Client: My target is a hypervirulence associated TUDOR domain-containing protein from Burkholderiaceae, possibly just one domain: MSHRLKTGDRVTWNTPQGMTTGTVVRRIIRDTELDGHTVAASKDDPYYEVESEKSGQHTVQPADGLEKVHKH

The starting nanobody is: EVQLVESGGGLVQAGGSLRLSCAASGFTDVNEAYYWYRQAPGKEREWVAAINSDGTTWYADSVKGRFTISRDNSKNTVYLQMNSLKPEDTAVYYCNVNAQLSPFFSENYWGQGTQVTVSS

Structure prediction before any mutation:
């Protein structure tokens, strides 16, 4: 489900090691470079920095890879 | 460019079986996991099964014991064997891959989906 997310929203996303739960840290809406890869972000195609609940690691995920946790 | 092509959907009677395939192309040197999702009309998309790069598998409770995910790394293809199908399994089934491009950045890729219809 595509939708706007806010800082602090609890979300899930897929990783190569399994599904992960965490929180939205910030919204990214402009192109940027990350580890040699272009993050092609815009207001219409935002990316989000998210923090893993278990590891505390931050990653950048496309909006369509995030699902908001609706319980609680 | 990464492309995912699902196949194997169709119409089957309750109790029957289908095998879905997801053929991936355009990957090089990335760590990835494959996910199957499904979406019935008027419902939210739901996760069904996953397999990571080392072959570890997970299943939603609703399909445990009936569905089996497997992969053939030499062909970059993932399979979903669906047995003992029920009308409530009717949905469009989507293949999804998360490709970790760096420790800090991933992309998601989705196929266009394949229809599975289970008649009573």
């Amino acid at each position: 489900m595509s939708h706007r997310l806010k800082t602090g929203d609890r979300v899930t996303w897929n990783t190569p090691q399994g599904m992960t739960t965490g929180t939205v840290v910030r919204r990214i809406i402009r192109d940027t470079e990350l580890d040699g890869h272009t993050v092609a972000a815009s207001k219409d195609d935002p990316y989000y920095e998210v923090e893993s609940e278990k590891s505390g690691q931050h990653t950048v995920q496309p909006a369509d890879g995030l699902e908001k946790v609706h319980k609680h | 460019e990464v492309q995912l092509v699902e196949s194997g959907g169709g119409l089957v009677q309750a109790g029957g079986s289908l095998r879905l395939s997801c053929a991936a192309s355009g990957f090089t040197d990335v760590n990835e996991a494959y996910y199957w999702y499904r979406q019935a009309p008027g419902k939210e998309r739901e996760w069904v099964a996953a397999i990571n790069s080392d072959g570890t598998t997970w299943y939603a409770d609703s399909v445990k014991g009936r569905f089996t995910i497997s992969r053939d790394n030499s062909k970059n293809t993932v399979y979903l064997q669906m047995n003992s199908l029920k009308p409530e399994d009717t949905a469009v089934y989507y293949c999804n891959v998360n490709a970790q491009l760096s420790p800090f950045f991933s992309e998601n890729y989705w196929g266009q989906g394949t229809q599975v219809t289970v008649s009573s």

How does it sit?

Consultant: All structures and binding changes here are computed predictions, not observations. Numbering is sequential along each chain. The binder's CDR3 lies across target L34, D35, H37, V39 and Y47, with binder F104 and S106 pairing backbones with target V60. CDR1 covers the target stretch from N14 to M19, and binder Y37, N96 and N98 hydrogen-bond to target N14.

Client: Is binding lost with W58E and F104L?

Consultant: No, predicted binding improves, and this mutant becomes the baseline. In CDR2, E58 gives up tryptophan's contact with target G18. In CDR3, L104 keeps its contacts with target D35 and V60 and adds L34. Leucine may fit that greasy spot better, though neither mutation is tested alone.

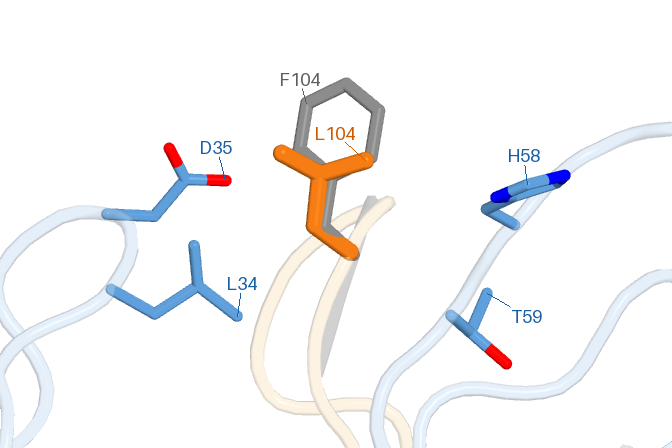
F104L beside target L34, D35, H58 and T59, with the old side chain gray, the new orange and the target blue. The close-ups each come from a single predicted structure, whose polar contacts are dashed; the text follows the consensus of the predictions, so the two can differ.

Client: Would N52W, N96L and L101A disrupt binding?

Consultant: Yes, predicted binding falls sharply, with no reliable placement on the target. In the baseline, N52 touches target Q17, N96 hydrogen-bonds to target N14, and L101 rests against target H37. Leucine cannot replace N96's polar bond, which may contribute.

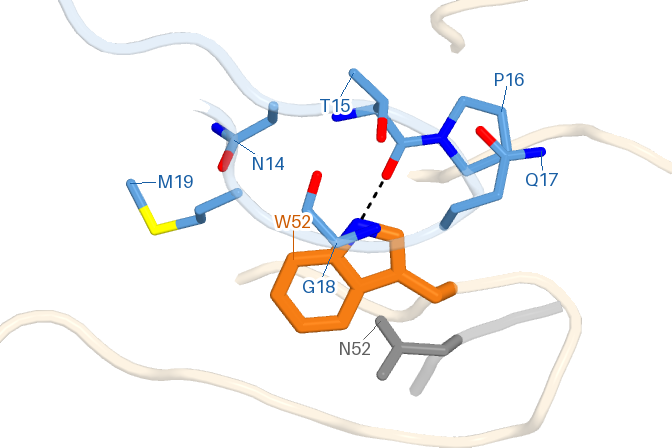
N52W beside the target stretch from N14 to M19.

Client: Can you tell me whether L101R, F105I and S106A damage the interface?

Consultant: No, they are predicted to benefit binding, and all three CDR3 mutations join the baseline. R101 trades target H37 for a hydrogen bond to the T38 backbone. I105 leaves target Y47 and V60 but nestles against L34, H37 and V39, plausibly a good site for a branched hydrophobe. A106 loses a bond to target Q61 but keeps the V60 pairing, which needs only backbone.

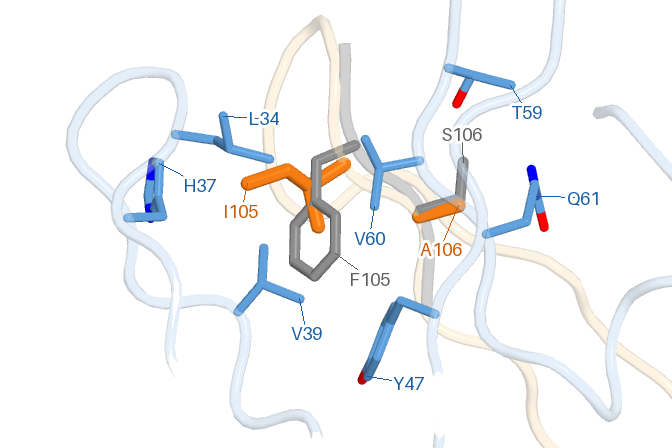
F105I and S106A with target L34, H37, V39, V60 and Q61.

Client: Is binding lost with S53D and S102G?

Consultant: Yes, modelled binding declines steeply. In CDR2, D53 still touches target P16 but loses serine's hydrogen bonds to it. G102 loses target D35 and H37, and binder L104 sheds packing too, suggesting that glycine loosens CDR3.

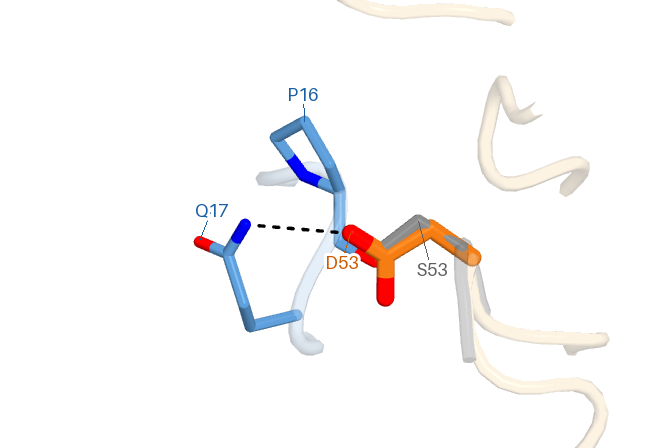
S53D beside target P16 and Q17.

Client: Would N96Q, N98A and Q100Y disrupt binding?

Consultant: Yes, this CDR3 mutant is predicted to bind less well. Q96 preserves the bond to target N14, while A98 loses the one to target Q61. Y100 reaches target N14, T15, P16 and Q61, but binder Y35 loses bonds to target G18 and M19. The added ring may unsettle that loop's fit.

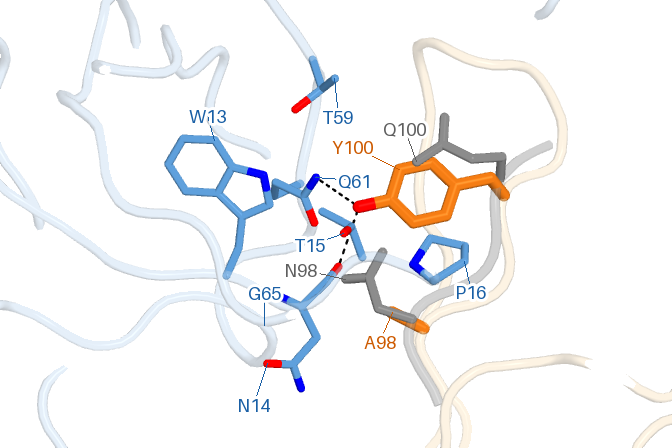
Q100Y and N98A with target N14, T15, P16 and Q61.

Client: Do Y35T, R101L and E107F damage the interface?

Consultant: Yes, binding is expected to suffer badly, and no convincing complex forms. Threonine is probably too short to reach the target backbone at T15, G18 and M19 as CDR1's Y35 does. The other new side chains cannot make R101's bond to target T38 or E107's to target Y47.

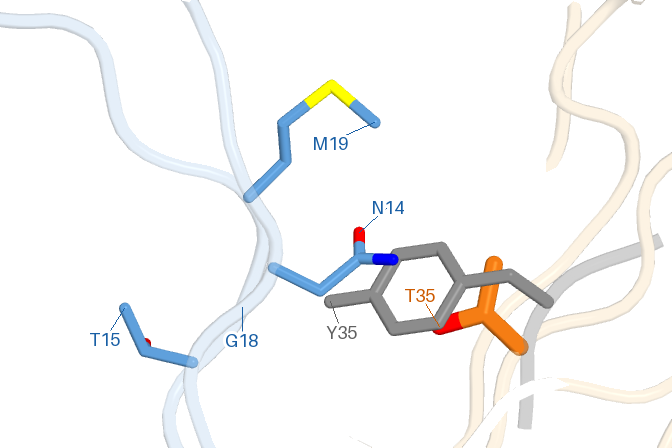
Y35T beside target N14, T15, G18 and M19.

Client: Is binding lost with N98Q, P103R and L104F?

Consultant: Yes, predicted binding drops greatly, leaving the binder's position uncertain. In the baseline, N98 bonds to target Q61, P103 grazes target D35, and L104 sits among target L34, D35 and H58 to V60. The starting design accommodates F104, so that ring alone is no obvious explanation.

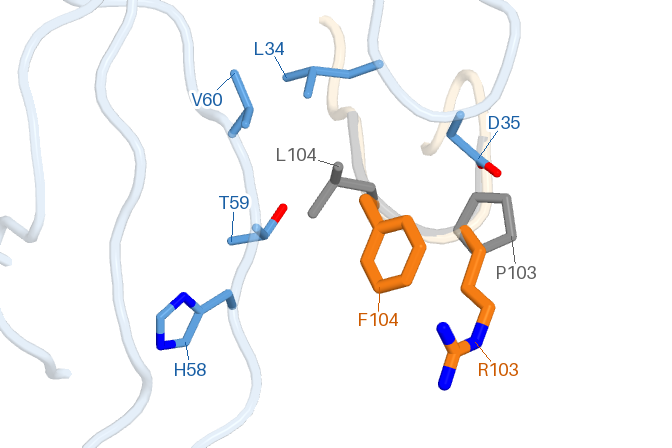
L104F and P103R with target L34, D35, H58, T59 and V60.

Client: Would R101I and E107D disrupt binding?

Consultant: No, modelled binding looks about the same, and the baseline stays. I101 exchanges the bond to target T38 for packing against H37. The shorter D107 loses its bond to target Y47. Either those bonds matter little or the changes offset each other.

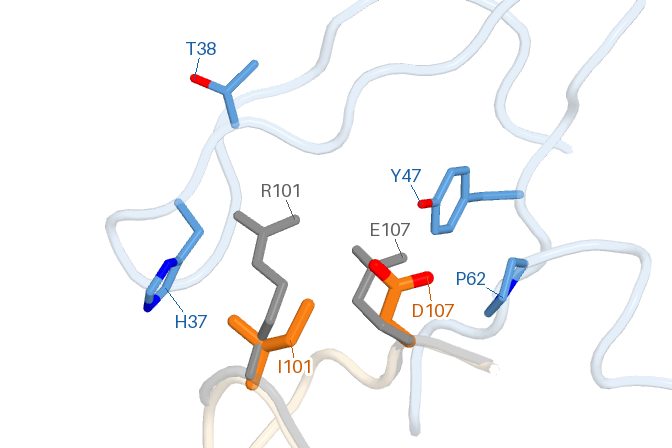
E107D and R101I with target H37, T38, Y47 and P62.

Client: Can you tell me whether S53L and Q100H damage the interface?

Consultant: Yes, binding is predicted to suffer. L53 keeps its packing and backbone pairing with target P16 but lacks serine's additional hydrogen bond. H100, like glutamine, only skims the target. Binder Y35 also loses contacts with target G18 and M19, so that loop may sit less snugly.

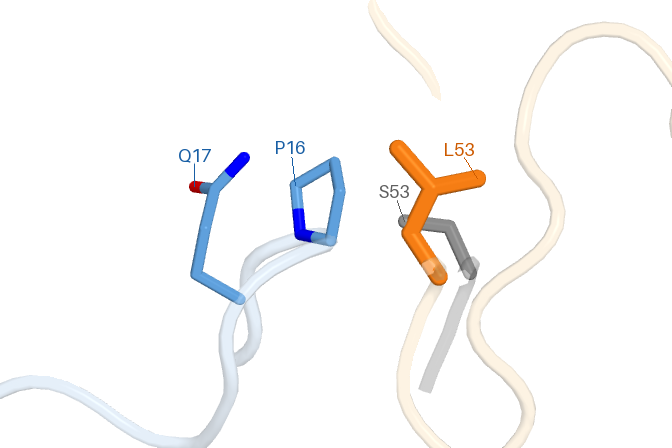
S53L beside target P16 and Q17.

Client: Is binding lost with A33G, N98L and P103A?

Consultant: Yes, computed binding declines severely, with no dependable docking. G33 removes the CDR1 methyl that meets target P16, and L98 cannot reproduce asparagine's bond to target Q61. P103 makes little contact but may stiffen CDR3. Any of these could contribute.

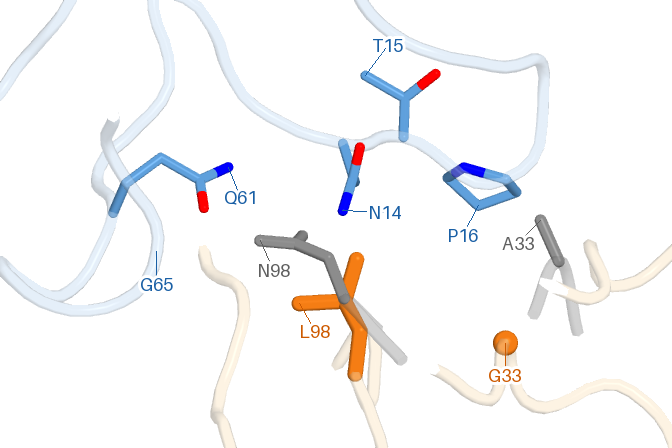
N98L and A33G with target N14, T15, P16 and Q61.

Client: Would Y34V, S53D and N96Q disrupt binding?

Consultant: No, they enhance predicted binding, and this mutant becomes the baseline. CDR1 position 34 makes no lasting contact either way, and Q96 retains the bond to target N14. D53 shifts its backbone pairing from target P16 to Q17, while binder A33 now pairs with target P16 and binder E32 leans against it. S53D and N96Q also appear in losing mutants, so their effects may depend on the accompanying mutations.

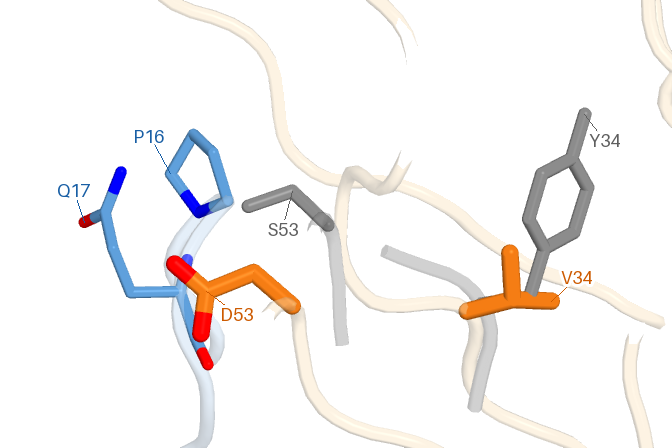
S53D and Y34V with target P16 and Q17.

Client: Do E32M, Q100Y and S102G damage the interface?

Consultant: Yes, expected binding suffers greatly. In CDR1, M32 lets go of target P16, and in CDR3, G102 loses the bond to target D35. Y100 adds packing against target P16 and T59, apparently too little to compensate.

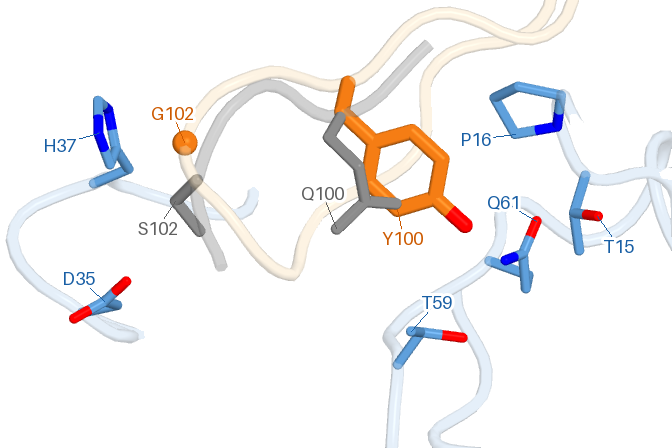
Q100Y and S102G with target P16, D35, H37 and T59.

Client: Is binding lost with Q100Y, P103G and N108F?

Consultant: Yes, predicted binding falls a long way. Y100 again gains contacts, including target Q61, but binder N98 loses its bond there. F108 gives up a hydrogen bond to target D64 and meets G65. G103 hardly touches the target, yet its flexibility may explain why binder S102 loses its bond to target D35.

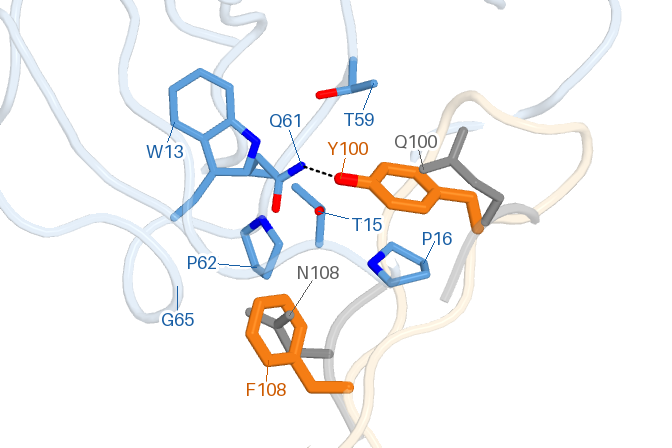
N108F and Q100Y with target T15, P16, Q61, P62 and G65.

Client: Would N52L, S102T and A106N disrupt binding?

Consultant: Yes, modelled binding is badly disrupted. L52 gains packing against target Q17 and G18, and N106 against target Q61. However, T102 loses target D35 despite keeping a hydroxyl, perhaps because its extra methyl alters the fit. Binder A33 also loses its backbone pairing with target P16.

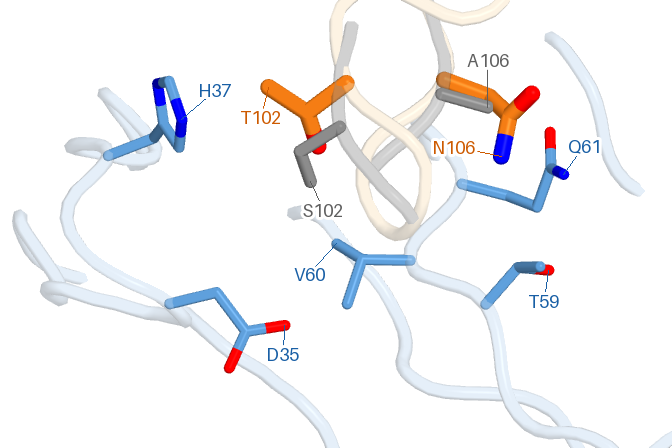
A106N and S102T with target D35, H37, V60 and Q61.

Client: Can you tell me whether Y35W, I105F and N108Q damage the interface?

Consultant: Yes, predicted binding suffers heavily, and no trustworthy arrangement emerges. W35 is bulkier than tyrosine and lacks its hydroxyl for bonding to the target backbone. F105 restores a ring beside target L34 and V39, and Q108 lengthens the side chain that meets target D64. Their effects cannot be separated.

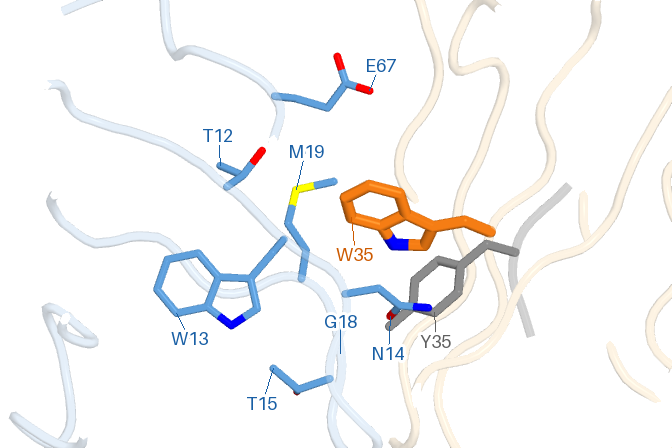
Y35W beside target N14, T15, G18 and M19.

Client: Is binding lost with E32Y, E58Y and L104I?

Consultant: Yes, computed binding declines sharply. Y32 only brushes target P16, and position 58 still makes no stable contact. I104 keeps the backbone pairing with target V60 but loses packing against L34 and H58 to V60, suggesting that a branch so near the backbone fits poorly.

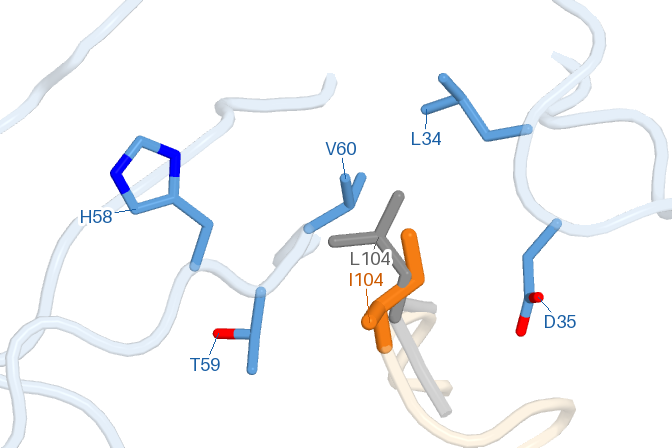
L104I beside target L34, D35, H58, T59 and V60.

Client: Which design comes out best?

Consultant: The one carrying Y34V, S53D, W58E, N96Q, L101R, F104L, F105I and S106A. Its interface is confidently modelled, and its predicted binding is far better than the starting design's.

Its sequence is: EVQLVESGGGLVQAGGSLRLSCAASGFTDVNEAVYWYRQAPGKEREWVAAINDDGTTEYADSVKGRFTISRDNSKNTVYLQMNSLKPEDTAVYYCQVNAQRSPLIAENYWGQGTQVTVSS

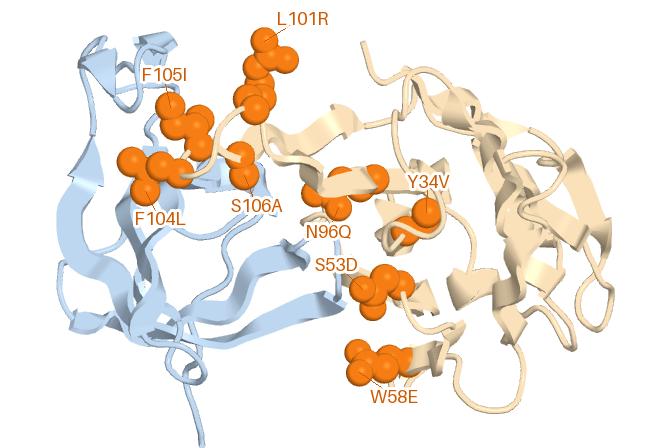
The final complex, with the target pale blue, the binder pale orange and side chains that differ from the start as orange spheres.

Client: What does this target want from a binder?

Consultant: The predictions favor two gripping regions, though the mutations come in groups, so individual preferences are inferred. In CDR3, positions 104 and 106 pair backbones with target V60. Leucine at 104 and isoleucine at 105 suit the hydrophobic surface around target L34, alanine suffices at 106, and serine at 102 supplies a small hydroxyl for target D35.

Along target N14 to M19, the predictions favor tyrosine at binder 35, an amide at 96 and asparagine at 98 for hydrogen bonding, with backbone pairing from 33 and 53. Binder positions 101 and 107 allow some variation.

The predictions argue against replacing binder Y35, N98 or S102, putting isoleucine at 104, adding glycine to the contact loops, or placing a ring at 100. Extra packing repeatedly fails to rescue predicted binding when existing hydrogen bonds are lost.